Client: The target is an EfeO-type cupredoxin-like domain-containing protein from Gammaproteobacteria, with this sequence: MGLIAGLSLGLSFPLHADNLPGFSLTAKDGRFLPEQIDIPAGQKVRLVVKNEGPGPEEFESSALNREKVILPGKSAEIFIGPLKPGTYDFYGEFHPQTARGRIVAR

The starting binder is this nanobody: EVKLVESGGGLVQPGGSLRLSCAASGSISSFFLMGWYRQTPGKQRDLVADISGGGSTKYGDSVKGRFTISRDNTKNTVYLQMNSLKPEDTAVYYCYGITWDMKLYWGQGTQVTVSS

Backbone model:
Amino acid sequence: MGLIAGLSLGLSFPLHADNLPGFSLTAKDGRFLPEQIDIPAGQKVRLVVKNEGPGPEEFESSALNREKVILPGKSAEIFIGPLKPGTYDFYGEFHPQTARGRIVAR
Amino acid sequence: EVKLVESGGGLVQPGGSLRLSCAASGSISSFFLMGWYRQTPGKQRDLVADISGGGSTKYGDSVKGRFTISRDNTKNTVYLQMNSLKPEDTAVYYCYGITWDMKLYWGQGTQVTVSS
């Protein structure tokens, strides 16, 4: 048997940040859905924001110190926390009166 | 510091035309995307039109065929030609720009009023 040990292309590499709880938010019809996302306090989480609208949107939160432009048809990852227990408002910069919601850390 | 300054708004009769301008303080080649949203009181903002650095355009359904967005690199300006204006086009028109590093900039807004 002349084969060298099968070091396959499947070498195990450490996965980057895959243990984070993940949450989803959709920008559509000038709104963010859902309007409330519950996350664990004291823990870093991943929020995936998908823009299903016809134009750009920006996830905006001064409470979270985050802003992220999401182009139409695209998604963006936003990393949040660890947060103290509380409520953290966000809104859409392109639809500031209707695209609103909150993250509740508990 | 990047600034966007709109001009060209005003009062016009139904069926009339206006041309909005959005001048950038830097080169418009710094922007991946430039365009216009409009705000009618009591309503959410609507996409009017935008144009990419490569010249690709997109229009909101309510203005398609009546409005044309264009850019002029020699004047660092993006234009919105608005024809066949209707009372429903009455709004504050905001220029916006998204740079290649995905920073968002807004102009101050310019009022367009379509009324007899």

How does it sit on the target?

Consultant: All the structures and outcomes we discuss come from computation, and none from experiment. Numbering runs sequentially along each chain, with no antibody scheme. The binder's framework Tyr37 and CDR3 Tyr96 lie against target Pro56 and Phe94. Binder Ile98 also meets that proline, while Leu104 and Trp106 meet the phenylalanine. Binder Phe32 and Met102 cover target Leu71. Hydrogen bonds link binder Tyr37, Arg45 and Lys58 to target Pro56, His95 and Pro54, respectively. This design is the template until a candidate outranks it.

Client: Take L33I/L104Q. Leu33 in CDR1 grazes target Pro56, and Leu104 rests on target Glu58, Glu93 and Phe94.

Consultant: That is a large predicted loss, with no reliable binding pose. A polar glutamine may cover target Phe94 poorly, but either substitution could be responsible.

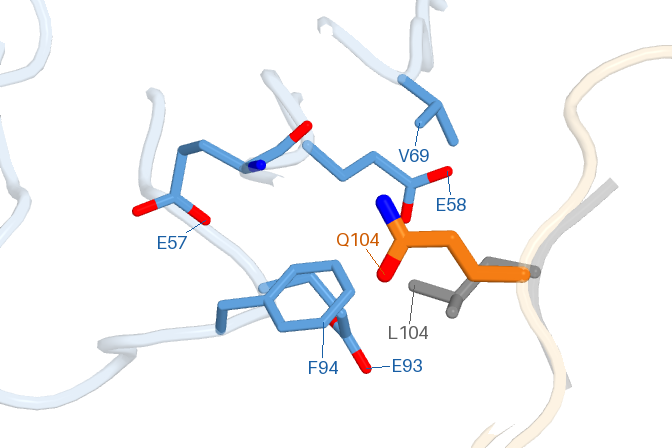
L104Q overlaid on the template's pose near target Glu58, Glu93 and Phe94, with the old side chain gray, the new one orange and target residues blue. Throughout, dashed lines are the polar contacts of just the one model drawn; the text goes by what most predictions agree on, which may be fewer bonds.

Client: What about D50E? Asp50 in CDR2 only brushes target Pro56.

Consultant: It comes out behind in the prediction. Glutamate still hardly reaches the proline, and binder Tyr37 loses its hydrogen bond to that residue's backbone. Lengthening the acid apparently finds its charge no partner.

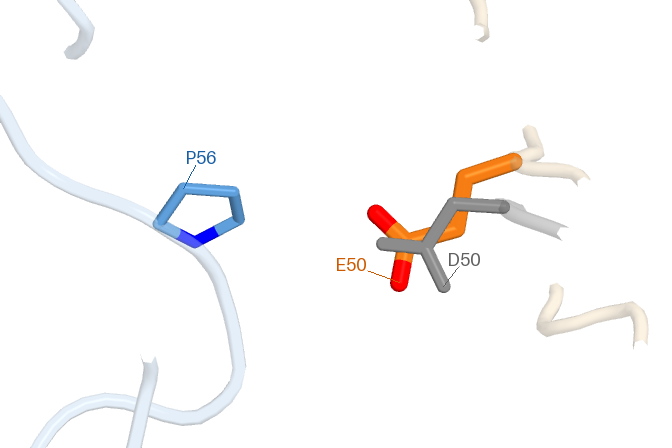
D50E beside target Pro56.

Client: And L104I, changing the leucine that meets target Glu58, Glu93 and Phe94?

Consultant: It is predicted to be harmless but no gain, so the template stays. Isoleucine keeps those contacts and adds target Val69. Binder Trp106 gains a hydrogen bond to target Glu93, while binder Met102 leaves target Leu71. A similarly sized aliphatic group seems to do the same job.

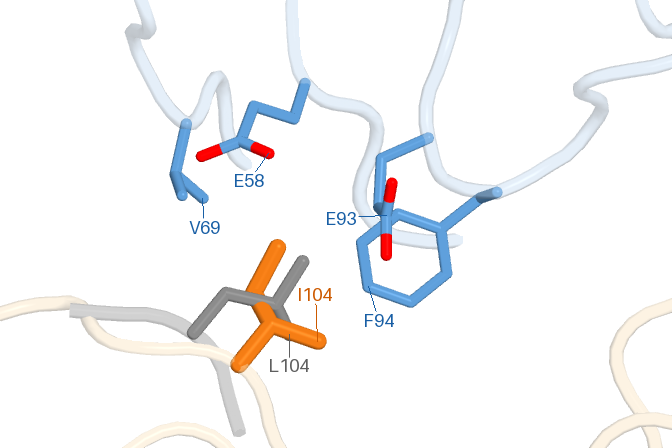
L104I among target Glu58, Val69, Glu93 and Phe94.

Client: How does Y96F/I98Y/L104H fare? These CDR3 residues together cover target Pro56, Glu58, Glu93 and Phe94.

Consultant: It is expected to reduce affinity sharply, and no dependable pose emerges. Replacing two aliphatic side chains with polar rings may spoil the fit, though the three effects cannot be separated.

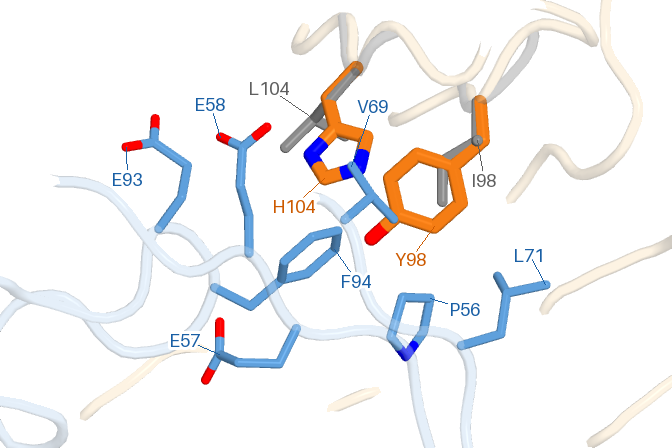
L104H and I98Y overlaid on the template's pose near target Pro56, Val69 and Phe94.

Client: What does D50W do to the aspartate skimming target Pro56?

Consultant: It is predicted to stabilize the complex, and this candidate becomes the template. Trp50 hydrogen-bonds to the backbone of target Pro54 and lies against Pro72. Binder Arg45 and Trp106 gain hydrogen bonds to target Glu93, and binder Leu47 meets target Gly55. The indole probably suits these proline-rich loops by offering both a flat nonpolar face and an NH for a backbone carbonyl.

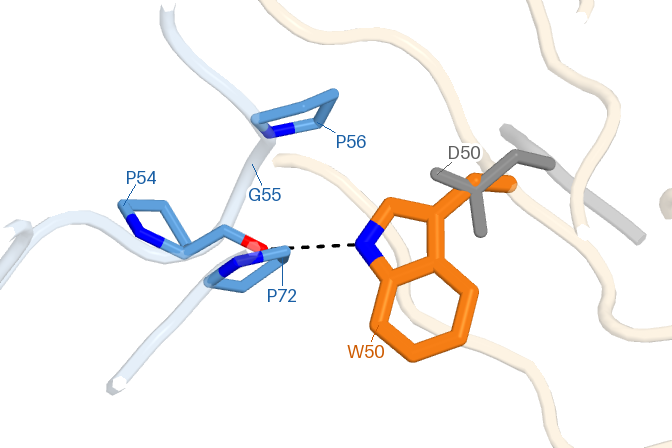
D50W with target Pro54, Gly55, Pro56 and Pro72.

Client: Consider W50H/Y96W/I98W. Trp50 holds target Pro54 and Pro72, Tyr96 touches target Pro56 and Phe94, and Ile98 now spans target Pro56, Val69 and Leu71.

Consultant: The prediction puts it far behind, without a trustworthy pose. Two new tryptophans may overcrowd the center, while histidine offers less surface at position 50.

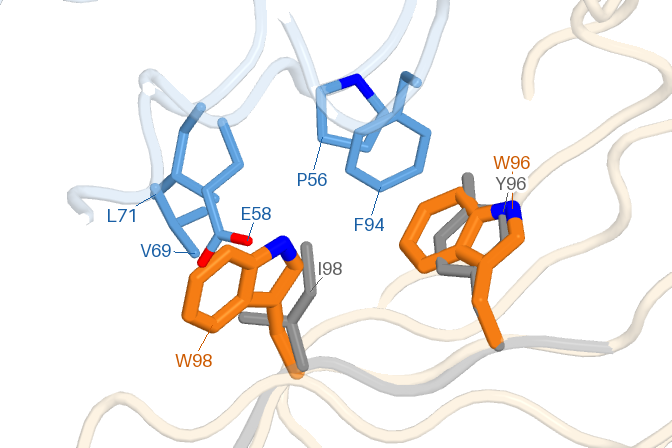
I98W and Y96W overlaid on the template's pose near target Pro56, Leu71 and Phe94.

Client: And Y96E/M102V/L104I? Tyr96 meets target Pro56 and Phe94, Met102 target Val69 and Leu71, and Leu104 target Glu58 and Phe94.

Consultant: It is predicted to be very harmful, and the binder has no clear placement. L104I alone is neutral on the earlier template, so suspicion falls on a charge against nonpolar rings at 96, the shorter reach at 102, or both.

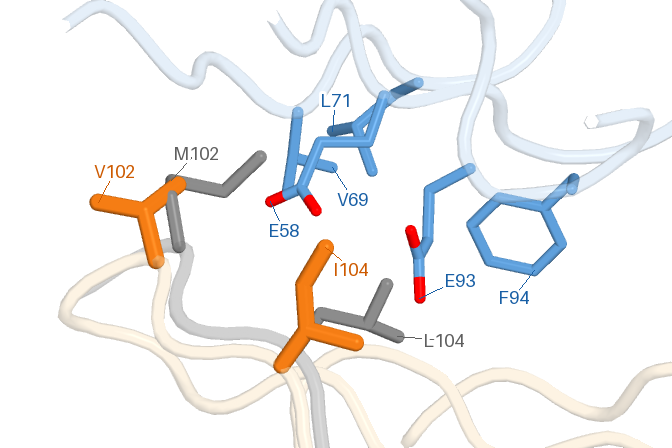
L104I and M102V overlaid on the template's pose near target Val69, Leu71 and Phe94.

Client: What about L104Y alone, replacing the leucine on target Glu58 and Phe94?

Consultant: A large predicted loss. Tyrosine hydrogen-bonds to target Glu58 and touches Glu93, but gives up Phe94. Binder Arg45 loses its bond to the backbone of target Glu93, while binder Tyr37 picks up target His95. The new polar contact apparently cannot replace the nonpolar fit.

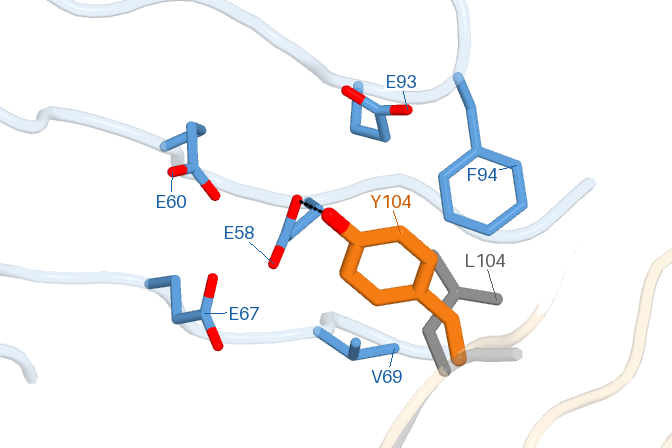
L104Y among target Glu58, Val69, Glu93 and Phe94.

Client: How about F32L/Y96M? Phe32 leans on target Leu71, and Tyr96 on target Pro56 and Phe94.

Consultant: This pair comes out ahead in the prediction and joins Trp50 in the template. Leu32 has no stable contact here, and Met96 keeps only target Phe94. Binder Leu33 settles onto target Pro56 and binder Gln44 reaches target His95 and Gln97, although some contacts with target Gly55 and Glu93 go. Slimmer side chains may let the binder reseat, but neither substitution earns the credit alone.

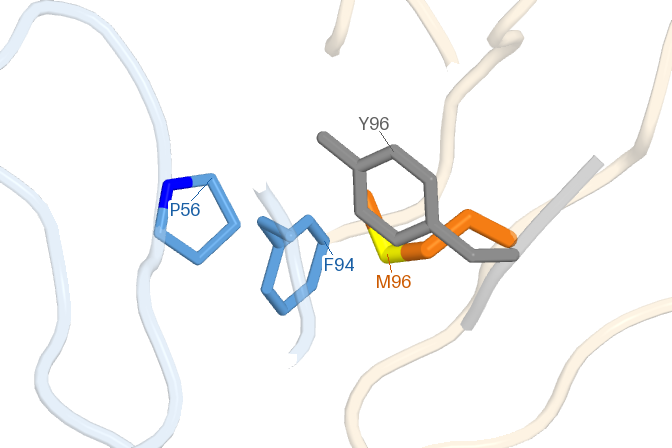
Y96M with target Pro56 and Phe94.

Client: Take K58T/I98Y/M102W. Binder Lys58 touches target Pro54, while Ile98 and Met102 share target Val69 and Leu71, with Ile98 also on target Pro56.

Consultant: It is predicted to destabilize the complex severely, leaving no credible pose. The two aromatics may be too bulky for that aliphatic patch, and threonine could contribute too.

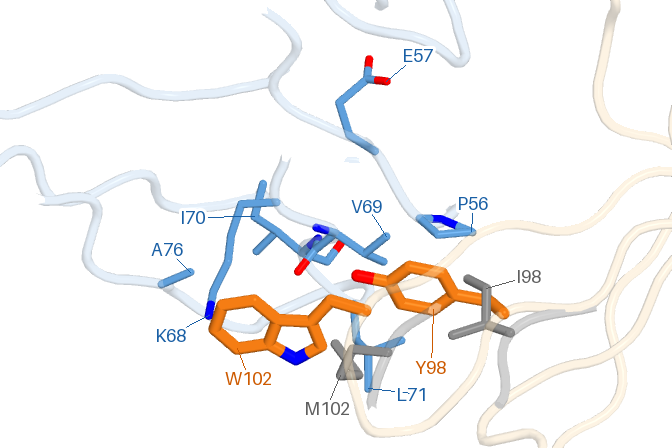
I98Y and M102W overlaid on the template's pose near target Pro56, Val69 and Leu71.

Client: And L33A? Leu33 now contacts target Pro56 and Leu71.

Consultant: That single substitution is expected to reduce affinity greatly, and the pose becomes uncertain. Alanine presumably leaves a hollow where leucine bridges two nonpolar residues.

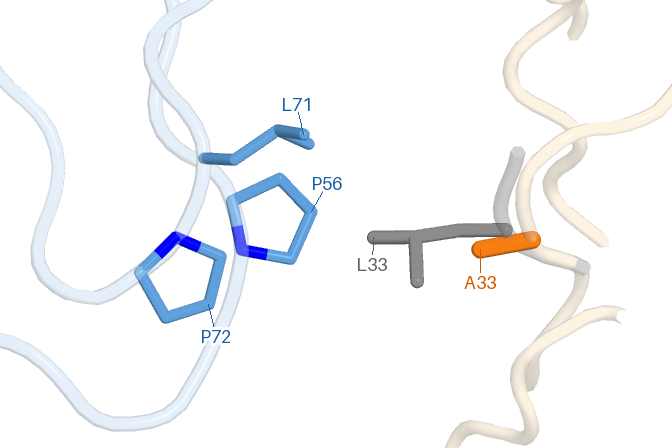
L33A near target Pro56, Leu71 and Pro72.

Client: What of L104F, with Leu104 currently against target Glu93 and Phe94?

Consultant: It is a predicted loss. The ring keeps both and adds target Glu58 and Val69, but binder Leu33 loses target Pro56 and binder Ile98 loses target Val69. The extra bulk seems to win contacts at its neighbors' expense.

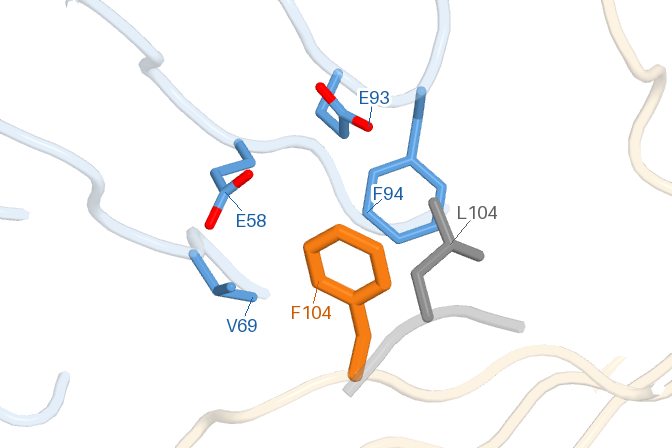
L104F among target Glu58, Val69, Glu93 and Phe94.

Client: How does W50H/I98L do? Trp50 engages target Pro54 and Pro72, and Ile98 target Pro56, Val69 and Leu71.

Consultant: It falls far behind in the prediction, with no settled pose. Histidine may be too small to span both prolines, and leucine branches differently from isoleucine, so either could matter.

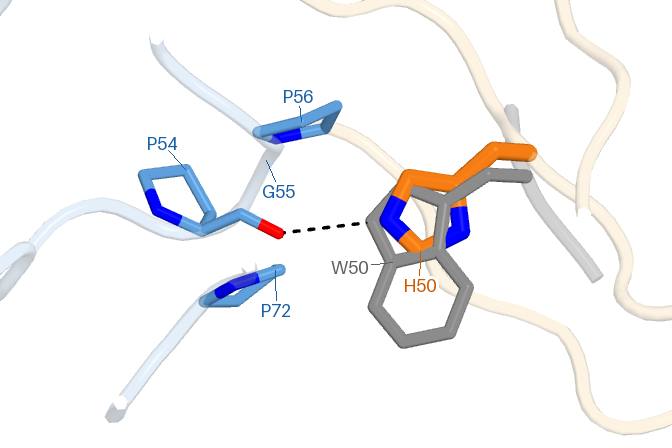
W50H with target Pro54, Gly55, Pro56 and Pro72.

Client: And L33I/I98F? Both existing residues touch target Pro56 and Leu71, and Ile98 also meets target Val69.

Consultant: The predicted loss is large, and no convincing arrangement appears. Moving one branch point and adding a ring over the same patch plausibly disrupts a close fit.

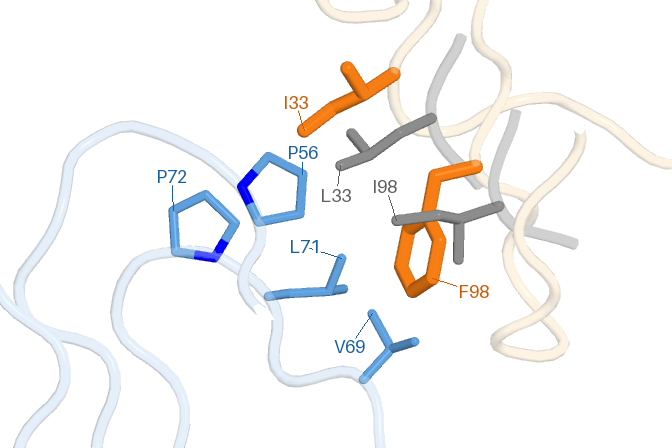
I98F and L33I near target Pro56, Val69, Leu71 and Pro72.

Client: Consider W50L/I98F/M102Y. Trp50 sits at target Pro54 and Pro72, and the other two share target Val69 and Leu71.

Consultant: This is predicted to be strongly harmful, with no reliable pose to inspect. Leucine's side chain cannot donate the indole's hydrogen bond, and the rings may crowd CDR3, but their shares are unknown.

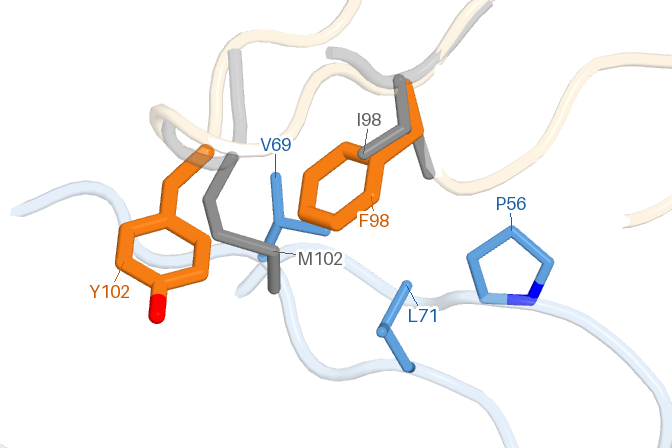
I98F and M102Y overlaid on the template's pose near target Pro56, Val69 and Leu71.

Client: What about G53S/K58F/T99S? Binder Lys58 rests on target Pro54, while binder Gly53 and Thr99 have no lasting target contact.

Consultant: It is expected to enhance affinity, and all three enter the template. Phe58 lies against target Pro54, and neither serine engages the target steadily. Aromatic rings pair well with proline, which is a likely explanation, though the serines could help by shaping their loops.

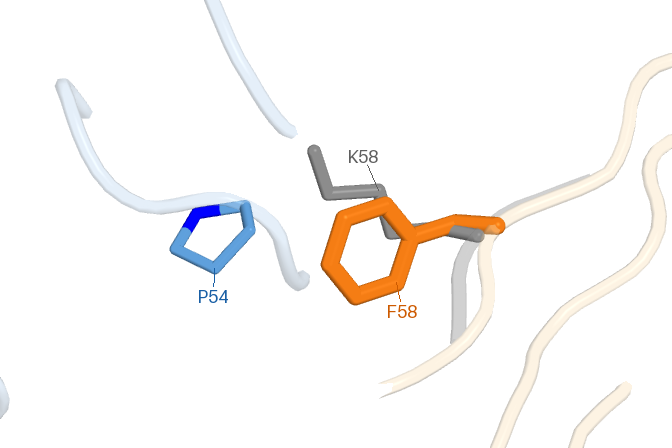
K58F beside target Pro54.

Client: And L33M/I98L/L104V? Leu33 touches target Pro56, Ile98 target Pro56, Val69 and Leu71, and Leu104 target Phe94.

Consultant: It comes out behind in the prediction. Those contacts persist, except that Leu98 misses target Leu71. Binder Gln44 shifts from target His95 and Gln97 to Thr98, losing a hydrogen bond, while binder Trp106 gains one to target Glu93. Shape seems to matter even among aliphatic side chains.

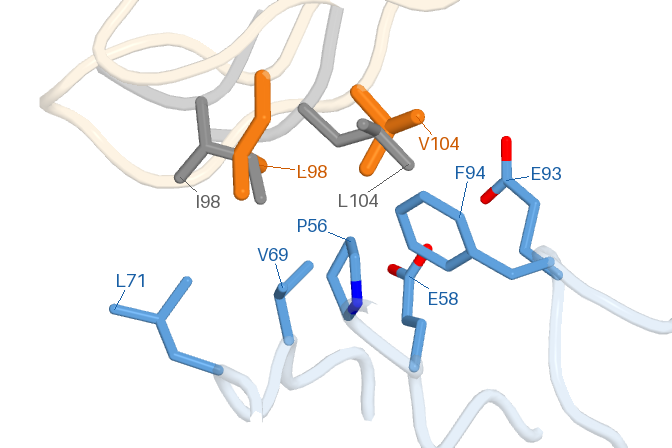
I98L and L104V near target Pro56, Val69, Leu71 and Phe94.

Client: What happens with W50D/F58K? Both aromatics contact target Pro54, and Trp50 also covers target Pro72.

Consultant: Restoring these starting residues is predicted to destabilize the complex greatly. Asp50 makes no steady contact and binder Ile98 loses target Leu71, although Lys58 hydrogen-bonds to the backbone of target Pro54. That bond apparently cannot make up for two rings against prolines.

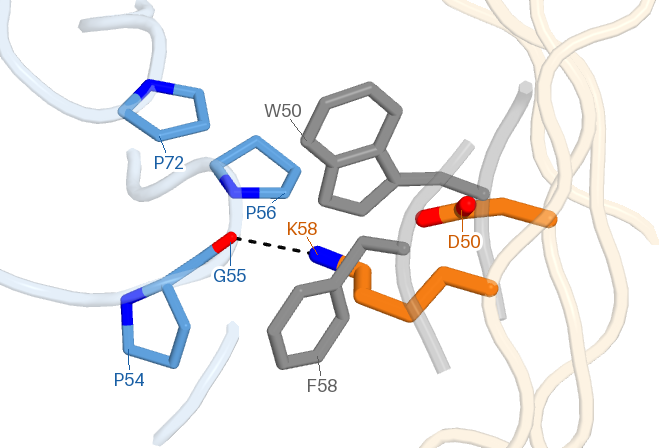
W50D and F58K with target Pro54, Gly55, Pro56 and Pro72.

Client: Which design is best overall?

Consultant: The template carrying F32L/D50W/G53S/K58F/Y96M/T99S, which is far ahead of the start in the prediction and has a confidently modelled interface. Its sequence is: EVKLVESGGGLVQPGGSLRLSCAASGSISSFLLMGWYRQTPGKQRDLVAWISSGGSTFYGDSVKGRFTISRDNTKNTVYLQMNSLKPEDTAVYYCMGISWDMKLYWGQGTQVTVSS

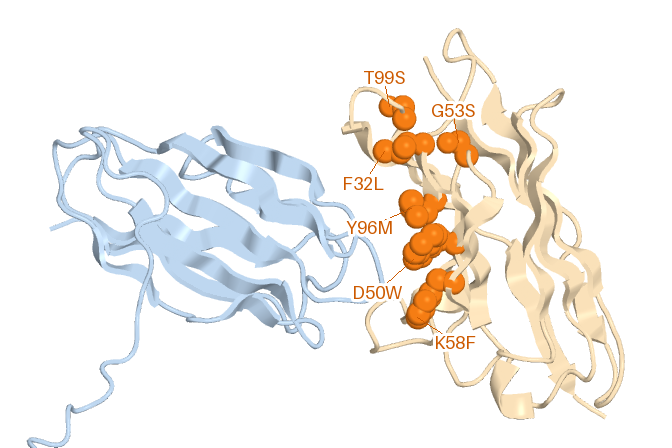
The whole final complex, with the target pale blue, the binder pale orange and side chains that differ from the start as orange spheres.

Client: So what does this target want from a binder?

Consultant: The predictions favor close nonpolar cover of three patches. At target Pro54 and Pro72, they favor aromatics: binder Trp50, with its hydrogen bond to the target backbone, and probably Phe58.

Across target Pro56, Val69 and Leu71, they favor medium-sized nonpolar side chains: binder Leu33, Ile98 and Met102, with Leu32 also reaching target Leu71 in the final model.

Around target Phe94, they favor binder Met96 and leucine or isoleucine at 104, flanked by framework Tyr37 and Trp106. Binder Gln44 adds hydrogen bonds to target Gln97 and Thr98.

On the binder, the predictions argue against alanine at 33, an acid at 50 and aromatic rings at 104. Candidates with rings at 98 or 102, or a charge at 96, also fare very badly, although those substitutions only appear alongside others.